A nanobody against a bacterial S4 domain

The surface this nanobody covers is made of a short helix near the target's C-terminus, the strand just after it and several neighbouring loops, where small nonpolar side chains lie among glutamates. The target is an RNA-binding S4 domain-containing protein from Alphaproteobacteria.

Target sequence: MVADGREAQRLDAWLWCARLRKTRADCAKLVEAGVVRINRLPTDKPHARVRPGDVLTIAQGRGETGRIAVWRVVALAERRGPAAEAQALYEDLSGTG

Starting nanobody: QVQLVESGGGLVQTGGSLRLSCAASGRLSDLNTVGWFRQAPGKEREFVSSILIPNGFTFYANSVKGRFTISRDNAKNTVYLQMNSLKAEDTAVYYCAATRSYRLGYSSESSYKYWGQGTQVTVSS

The predicted pose of the binder on its target:
Amino acid sequence: MVADGREAQRLDAWLWCARLRKTRADCAKLVEAGVVRINRLPTDKPHARVRPGDVLTIAQGRGETGRIAVWRVVALAERRGPAAEAQALYEDLSGTG
Amino acid sequence: QVQLVESGGGLVQTGGSLRLSCAASGRLSDLNTVGWFRQAPGKEREFVSSILIPNGFTFYANSVKGRFTISRDNAKNTVYLQMNSLKAEDTAVYYCAATRSYRLGYSSESSYKYWGQGTQVTVSS
Repeated sequence: MVADGREAQRLDAWLWCARLRKTRADCAKLVEAGVVRINRLPTDKPHARVRPGDVLTIAQGRGETGRIAVWRVVALAERRGPAAEAQALYEDLSGTG
Repeated sequence: QVQLVESGGGLVQTGGSLRLSCAASGRLSDLNTVGWFRQAPGKEREFVSSILIPNGFTFYANSVKGRFTISRDNAKNTVYLQMNSLKAEDTAVYYCAATRSYRLGYSSESSYKYWGQGTQVTVSS
């Protein structure tokens, strides 16, 4: 039984709706490459479940020059909409307090 | 279980301003989205603006962009709609609506569970 009663969404689908990459397949490839953590836990499963309040750590780029996005999930997506709608899905924690 | 009470409506001349308030009975932080809709006589209720409470992100109908500003005050459990440069076409009953749902449906009437009773805004020439 899931302890959290909040709705869940596939990680690859949510990332695609958040416009991390142009296609859902590219989002799935990033997940499979192990660059995403959900609540500090690594995953390589594109179908991993994300829920509101989860914190995603997304390593972008390689080595010392890579960037790390830290996003709190604020909403789940019904569709991949325009950029403003995508930005509303999360709170960006990576550069500020 | 969440009650919403609108205030600040009234009669105003074209070009004028009004600020609507929507007071929530509980904590605003327990809601995900608060929005404003309006219904003119004989017309369907339409989306005006909404704000996501956790991150403050805002949305506007094209007809009000640049003239209306939605904002929130979490300490007062209140959402505001500042309406500037009012036009006759803005005459309507304005409704505050809210949802706890995490599904993003910021402009869809059916996404909102809680509704206020409405406040009349009348813009005269």

Positions are counted sequentially along each chain, with no antibody numbering scheme. Every structure here is modelled, and every verdict comes from prediction, with no affinity measured. Each mutant is built on the reference, the best design so far, and compared with it.

What happens if we change Y to R at position 102 and L to I at position 104, both in the nanobody's CDR3 loop? The mutant is a far poorer predicted binder. In the reference, both residues form backbone hydrogen bonds with target L76, while Y102 rests against target P52 and L104 against target E85 and L89. The mutant has no reliable placement, and we cannot separate the two effects.

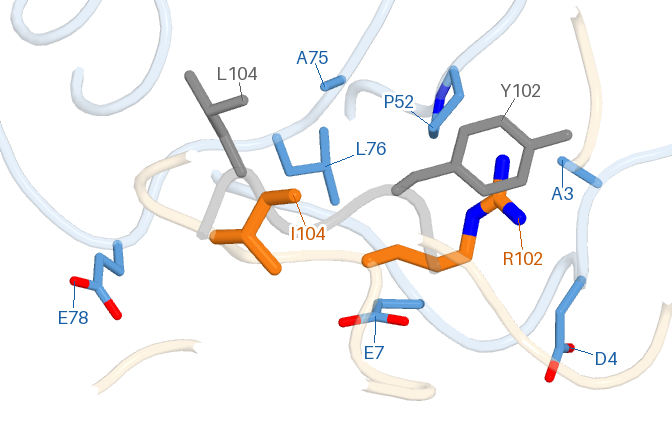
Y to R at 102 and L to I at 104 near target E7, P52 and L76, with old side chains gray, new ones orange and target residues blue. Here and below, any dashes link polar atoms that lie close in one sampled model; the description keeps to bonds found in a majority of the models.

What about G to R at position 105, also in CDR3? This mutant scores above the reference and replaces it. The glycine has no lasting contact with the target, whereas the arginine reaches target E78. A long, positive side chain plausibly suits that acidic neighbour.

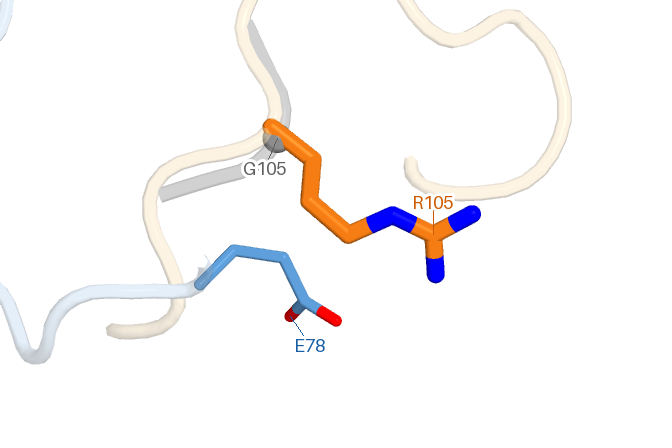
G to R at 105, with target E78.

In CDR2, how does L to W at position 52 fare? It is predicted to weaken binding. The leucine lies against A88 in the target's helix, but the tryptophan meets target V74 and A75 instead. Nanobody N55 also loses its contact with target V74 and its hydrogen bond to the backbone of target Y90, suggesting that the bulky ring disturbs the loop.

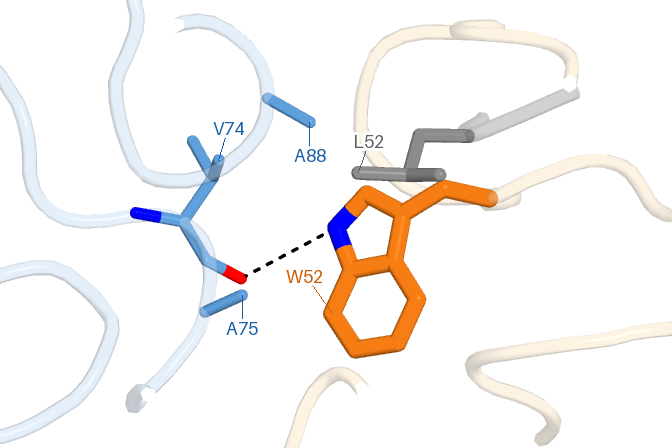
L to W at 52, with target V74, A75 and A88.

What follows from N to D at position 55, in the same loop? The mutant scores far below the reference. The asparagine touches target V74 and hydrogen-bonds to the backbone of target A88 and Y90, while the aspartate version cannot be placed with confidence. An amide can donate hydrogen bonds to backbone carbonyls and a carboxylate cannot, which may explain the drop.

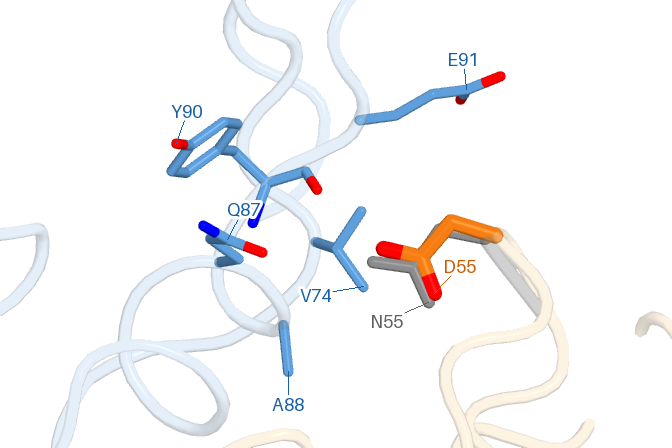
N to D at 55, laid onto the reference's pose, with target V74, A88 and Y90.

And N to A at position 55? This is a much poorer predicted binder. Alanine only grazes target V74 and offers no side-chain hydrogen bonds, and nanobody F59 loses contact with target E85. Since alanine is uncharged, the two mutants together point to the missing amide as the shared problem.

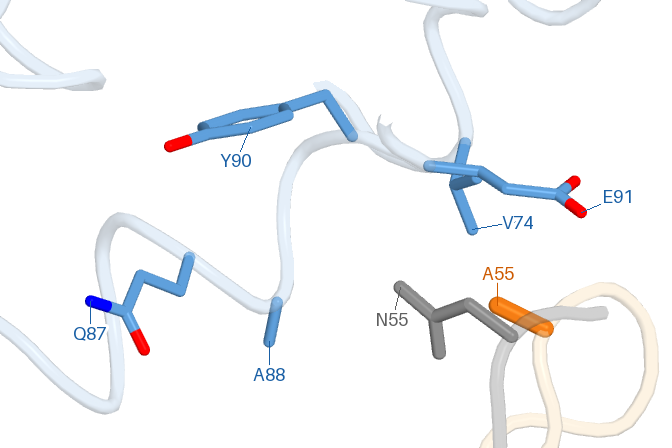
N to A at 55, with target V74, A88 and Y90.

Suppose we combine F to L at position 57, in CDR2, with Y to I at position 102? The pair is predicted to weaken binding greatly. In the reference, F57 covers target A84, Q87 and A88, and Y102 meets target P52 and L76. With both rings gone the model finds no dependable arrangement, though either mutation could be responsible.

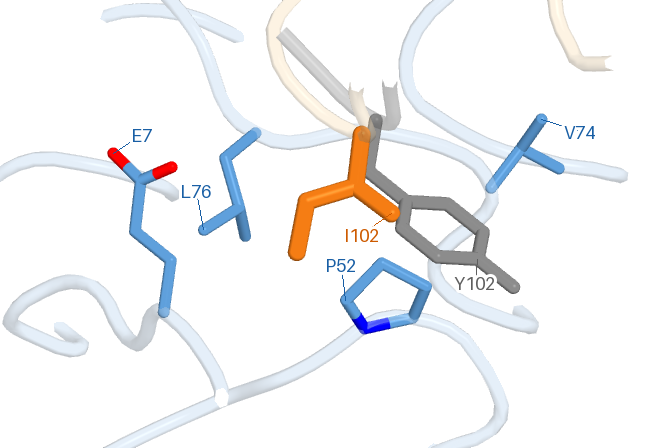
Y to I at 102, with target E7, P52, V74 and L76.

What does R to W at position 103, in CDR3, do? The mutant is a better predicted binder and becomes the reference. The arginine forms salt bridges with target E7 and E78; the tryptophan instead lies across target Q9, L76, A77 and E78. Nanobody Y106 gains a hydrogen bond to target E85, while R105 loses contact with target E78. Broad packing seems to be worth more here than the charge pairs.

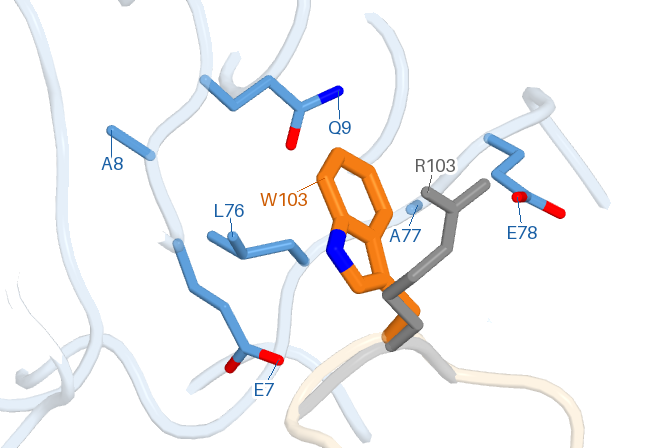
R to W at 103, with target E7, Q9, L76, A77 and E78.

How about F to E at position 57? It scores well below the reference. Of the phenylalanine's partners, target A84, Q87 and A88, the glutamate keeps only A88. New contacts from nanobody S101 and W103 to target E7 do not compensate. A negative charge is probably unwelcome against a helix that bears alanines and its own glutamate.

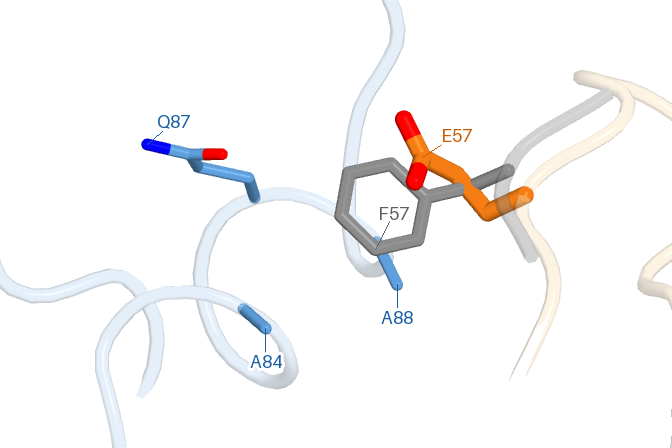
F to E at 57, with target A84, Q87 and A88.

What if N to H at position 32, in CDR1, comes with F to V at position 57? Together they are predicted to strengthen binding, and both are carried forward. The asparagine merely brushes target V74 and A75, whereas the histidine hydrogen-bonds to the V74 backbone. The valine touches only target A88, as the glutamate did, but brings no charge. Neither mutation is tested alone, so the credit belongs to the pair.

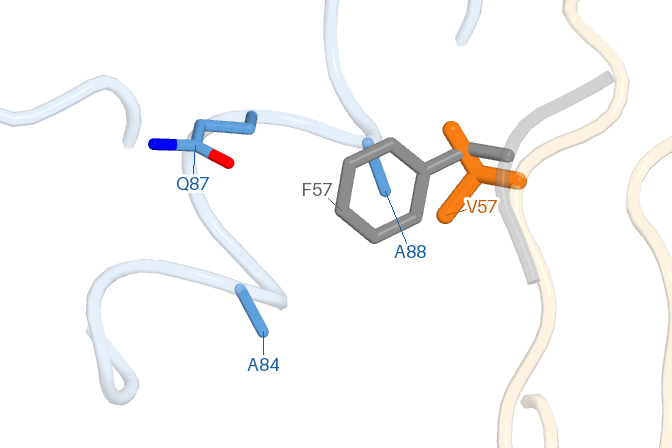
F to V at 57, with target A84, Q87 and A88.

Back in CDR3, what comes of L to S at position 104? The result is a far poorer predicted binder. Serine keeps the backbone hydrogen bond with target L76 but gives up the leucine's packing against target E85, A88 and L89. Backbone pairing alone is apparently not enough.

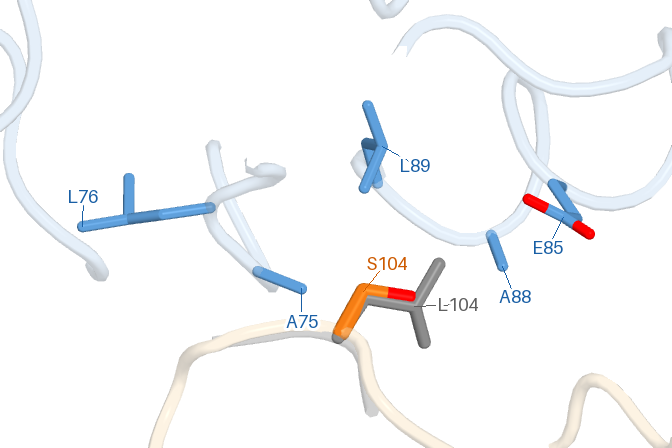
L to S at 104, with target L76, E85, A88 and L89.

What about L to K at position 104 with Y to N at position 106, also in CDR3? This mutant scores far below the reference. Lysine keeps target L76, E85 and L89 and adds a salt bridge to E85, but leaves A88. The asparagine loses the tyrosine's packing and hydrogen bond with E85, and nanobody N55 loses its bond to target Y90. Whichever mutation costs more, the salt bridge does not rescue the pair.

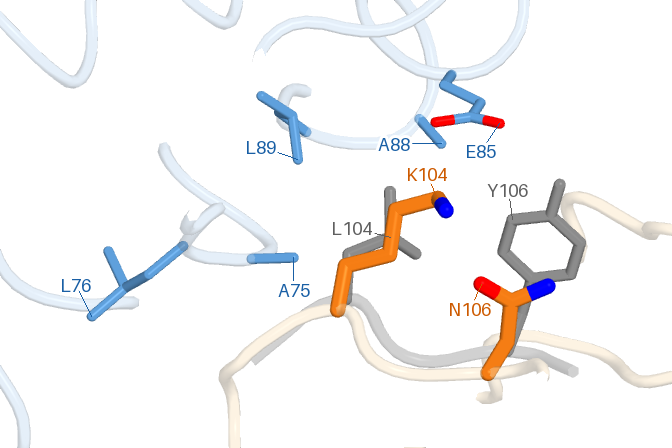
L to K at 104 and Y to N at 106, with target L76, E85, A88 and L89.

How does Y to D at position 102 compare? It is predicted to weaken binding. Aspartate retains target P52 and the backbone bond with target L76, but loses the contact the tyrosine now makes with target E7, although nanobody W103 gains a hydrogen bond there. The smaller side chain covers less surface, and its charge may be repelled by E7.

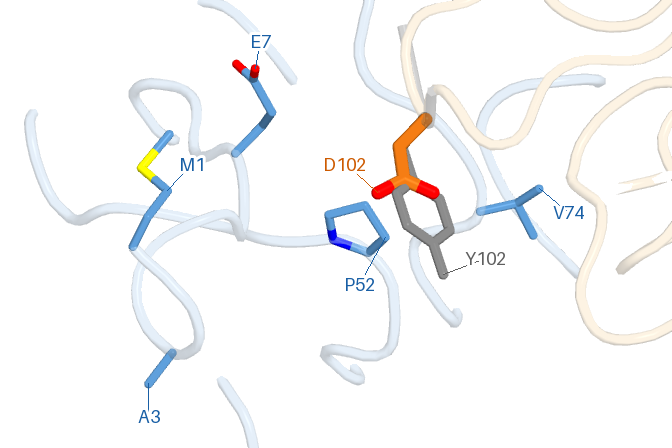
Y to D at 102, with target E7, P52 and V74.

What happens with L to W at position 52 plus Y to I at position 102? The mutant falls far below the reference in predicted binding. Tryptophan again trades target A88 for V74 and A75, and nanobody H32 loses its bond to V74. Isoleucine keeps the tyrosine's partners and also presses against target L76, so its contacts explain little. The tryptophan was unfavorable alone and probably contributes.

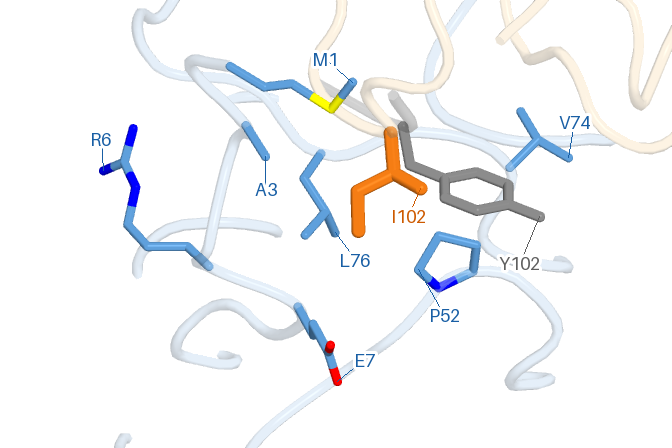
Y to I at 102, with target E7, P52, V74 and L76.

What is the effect of F to I at position 59, in CDR2? The mutant is a poorer predicted binder. Phenylalanine spans A84, E85 and A88 on the target's helix, while isoleucine makes no consistent contact. Being nonpolar seems insufficient without the ring's reach.

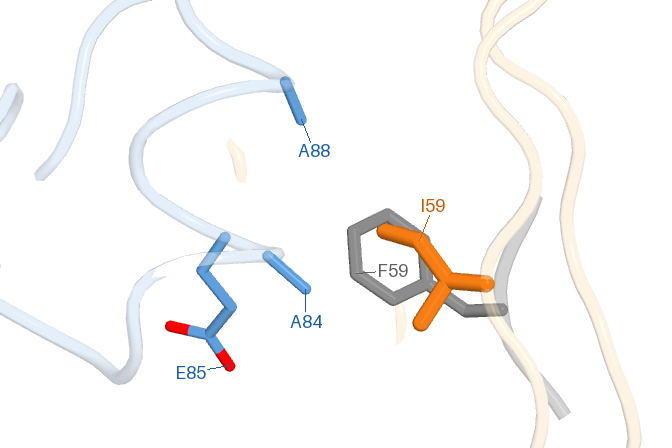
F to I at 59, with target A84, E85 and A88.

And F to N at position 59? It scores far below the reference. Asparagine likewise loses the helix, and nanobody Y106 no longer hydrogen-bonds to target E85. The ring may therefore help support a neighbouring contact as well as making its own.

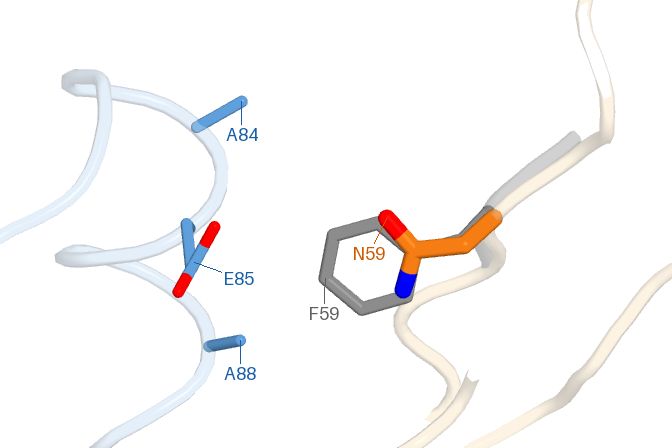
F to N at 59, with target A84, E85 and A88.

What about W to Y at position 103? It is predicted to weaken binding. Tyrosine keeps target L76, A77 and E78, exchanges Q9 for E7, and adds a hydrogen bond to the backbone of target A8. The contacts alone do not explain the loss, though the larger tryptophan ring may fit this surface more fully.

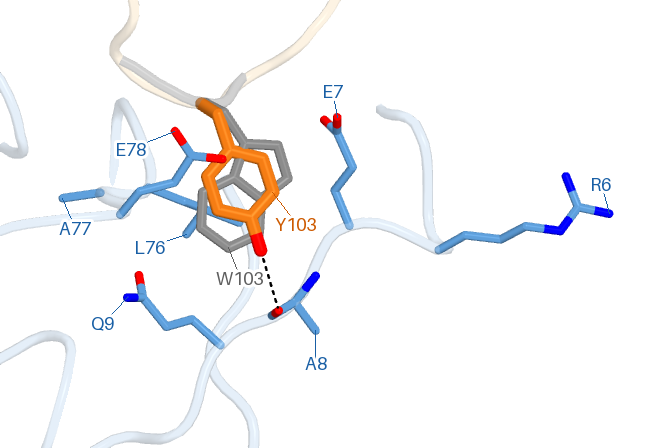
W to Y at 103, with target E7, A8, Q9, L76 and E78.

The best design overall carries N to H at position 32, F to V at position 57, R to W at position 103 and G to R at position 105. It is a far better predicted binder than the start, with a confidently modelled interface in which R105 meets target E78 again and forms a salt bridge.

Final nanobody: QVQLVESGGGLVQTGGSLRLSCAASGRLSDLHTVGWFRQAPGKEREFVSSILIPNGVTFYANSVKGRFTISRDNAKNTVYLQMNSLKAEDTAVYYCAATRSYWLRYSSESSYKYWGQGTQVTVSS

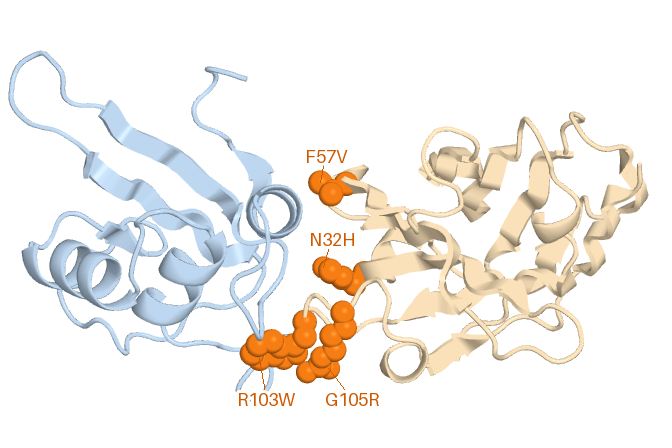
The whole final complex, with the target pale blue, the nanobody pale orange and side chains that differ from the start as orange spheres.

So what does this target want? In CDR3, the predictions favor backbone pairing with target L76 from Y102 and L104, with the leucine filling the space by target E85, A88 and L89. They favor tryptophan at 103 across the target's loops and arginine at 105 near target E78. Y106 engages target E85, though it is never changed alone.

In CDR2, they favor leucine at 52 against target A88, the amide of N55 for the backbone of target A88 and Y90, and phenylalanine at 59 along the helix. Valine at 57 is supported only together with histidine at 32, which bonds to the backbone of target V74.

The predictions argue against acidic side chains at nanobody positions 55, 57 and 102, tryptophan at 52, and smaller residues at 55, 59, 103 and 104. On this surface they mostly favor close packing and hydrogen bonds to the backbone, and an added salt bridge is no guarantee of improvement.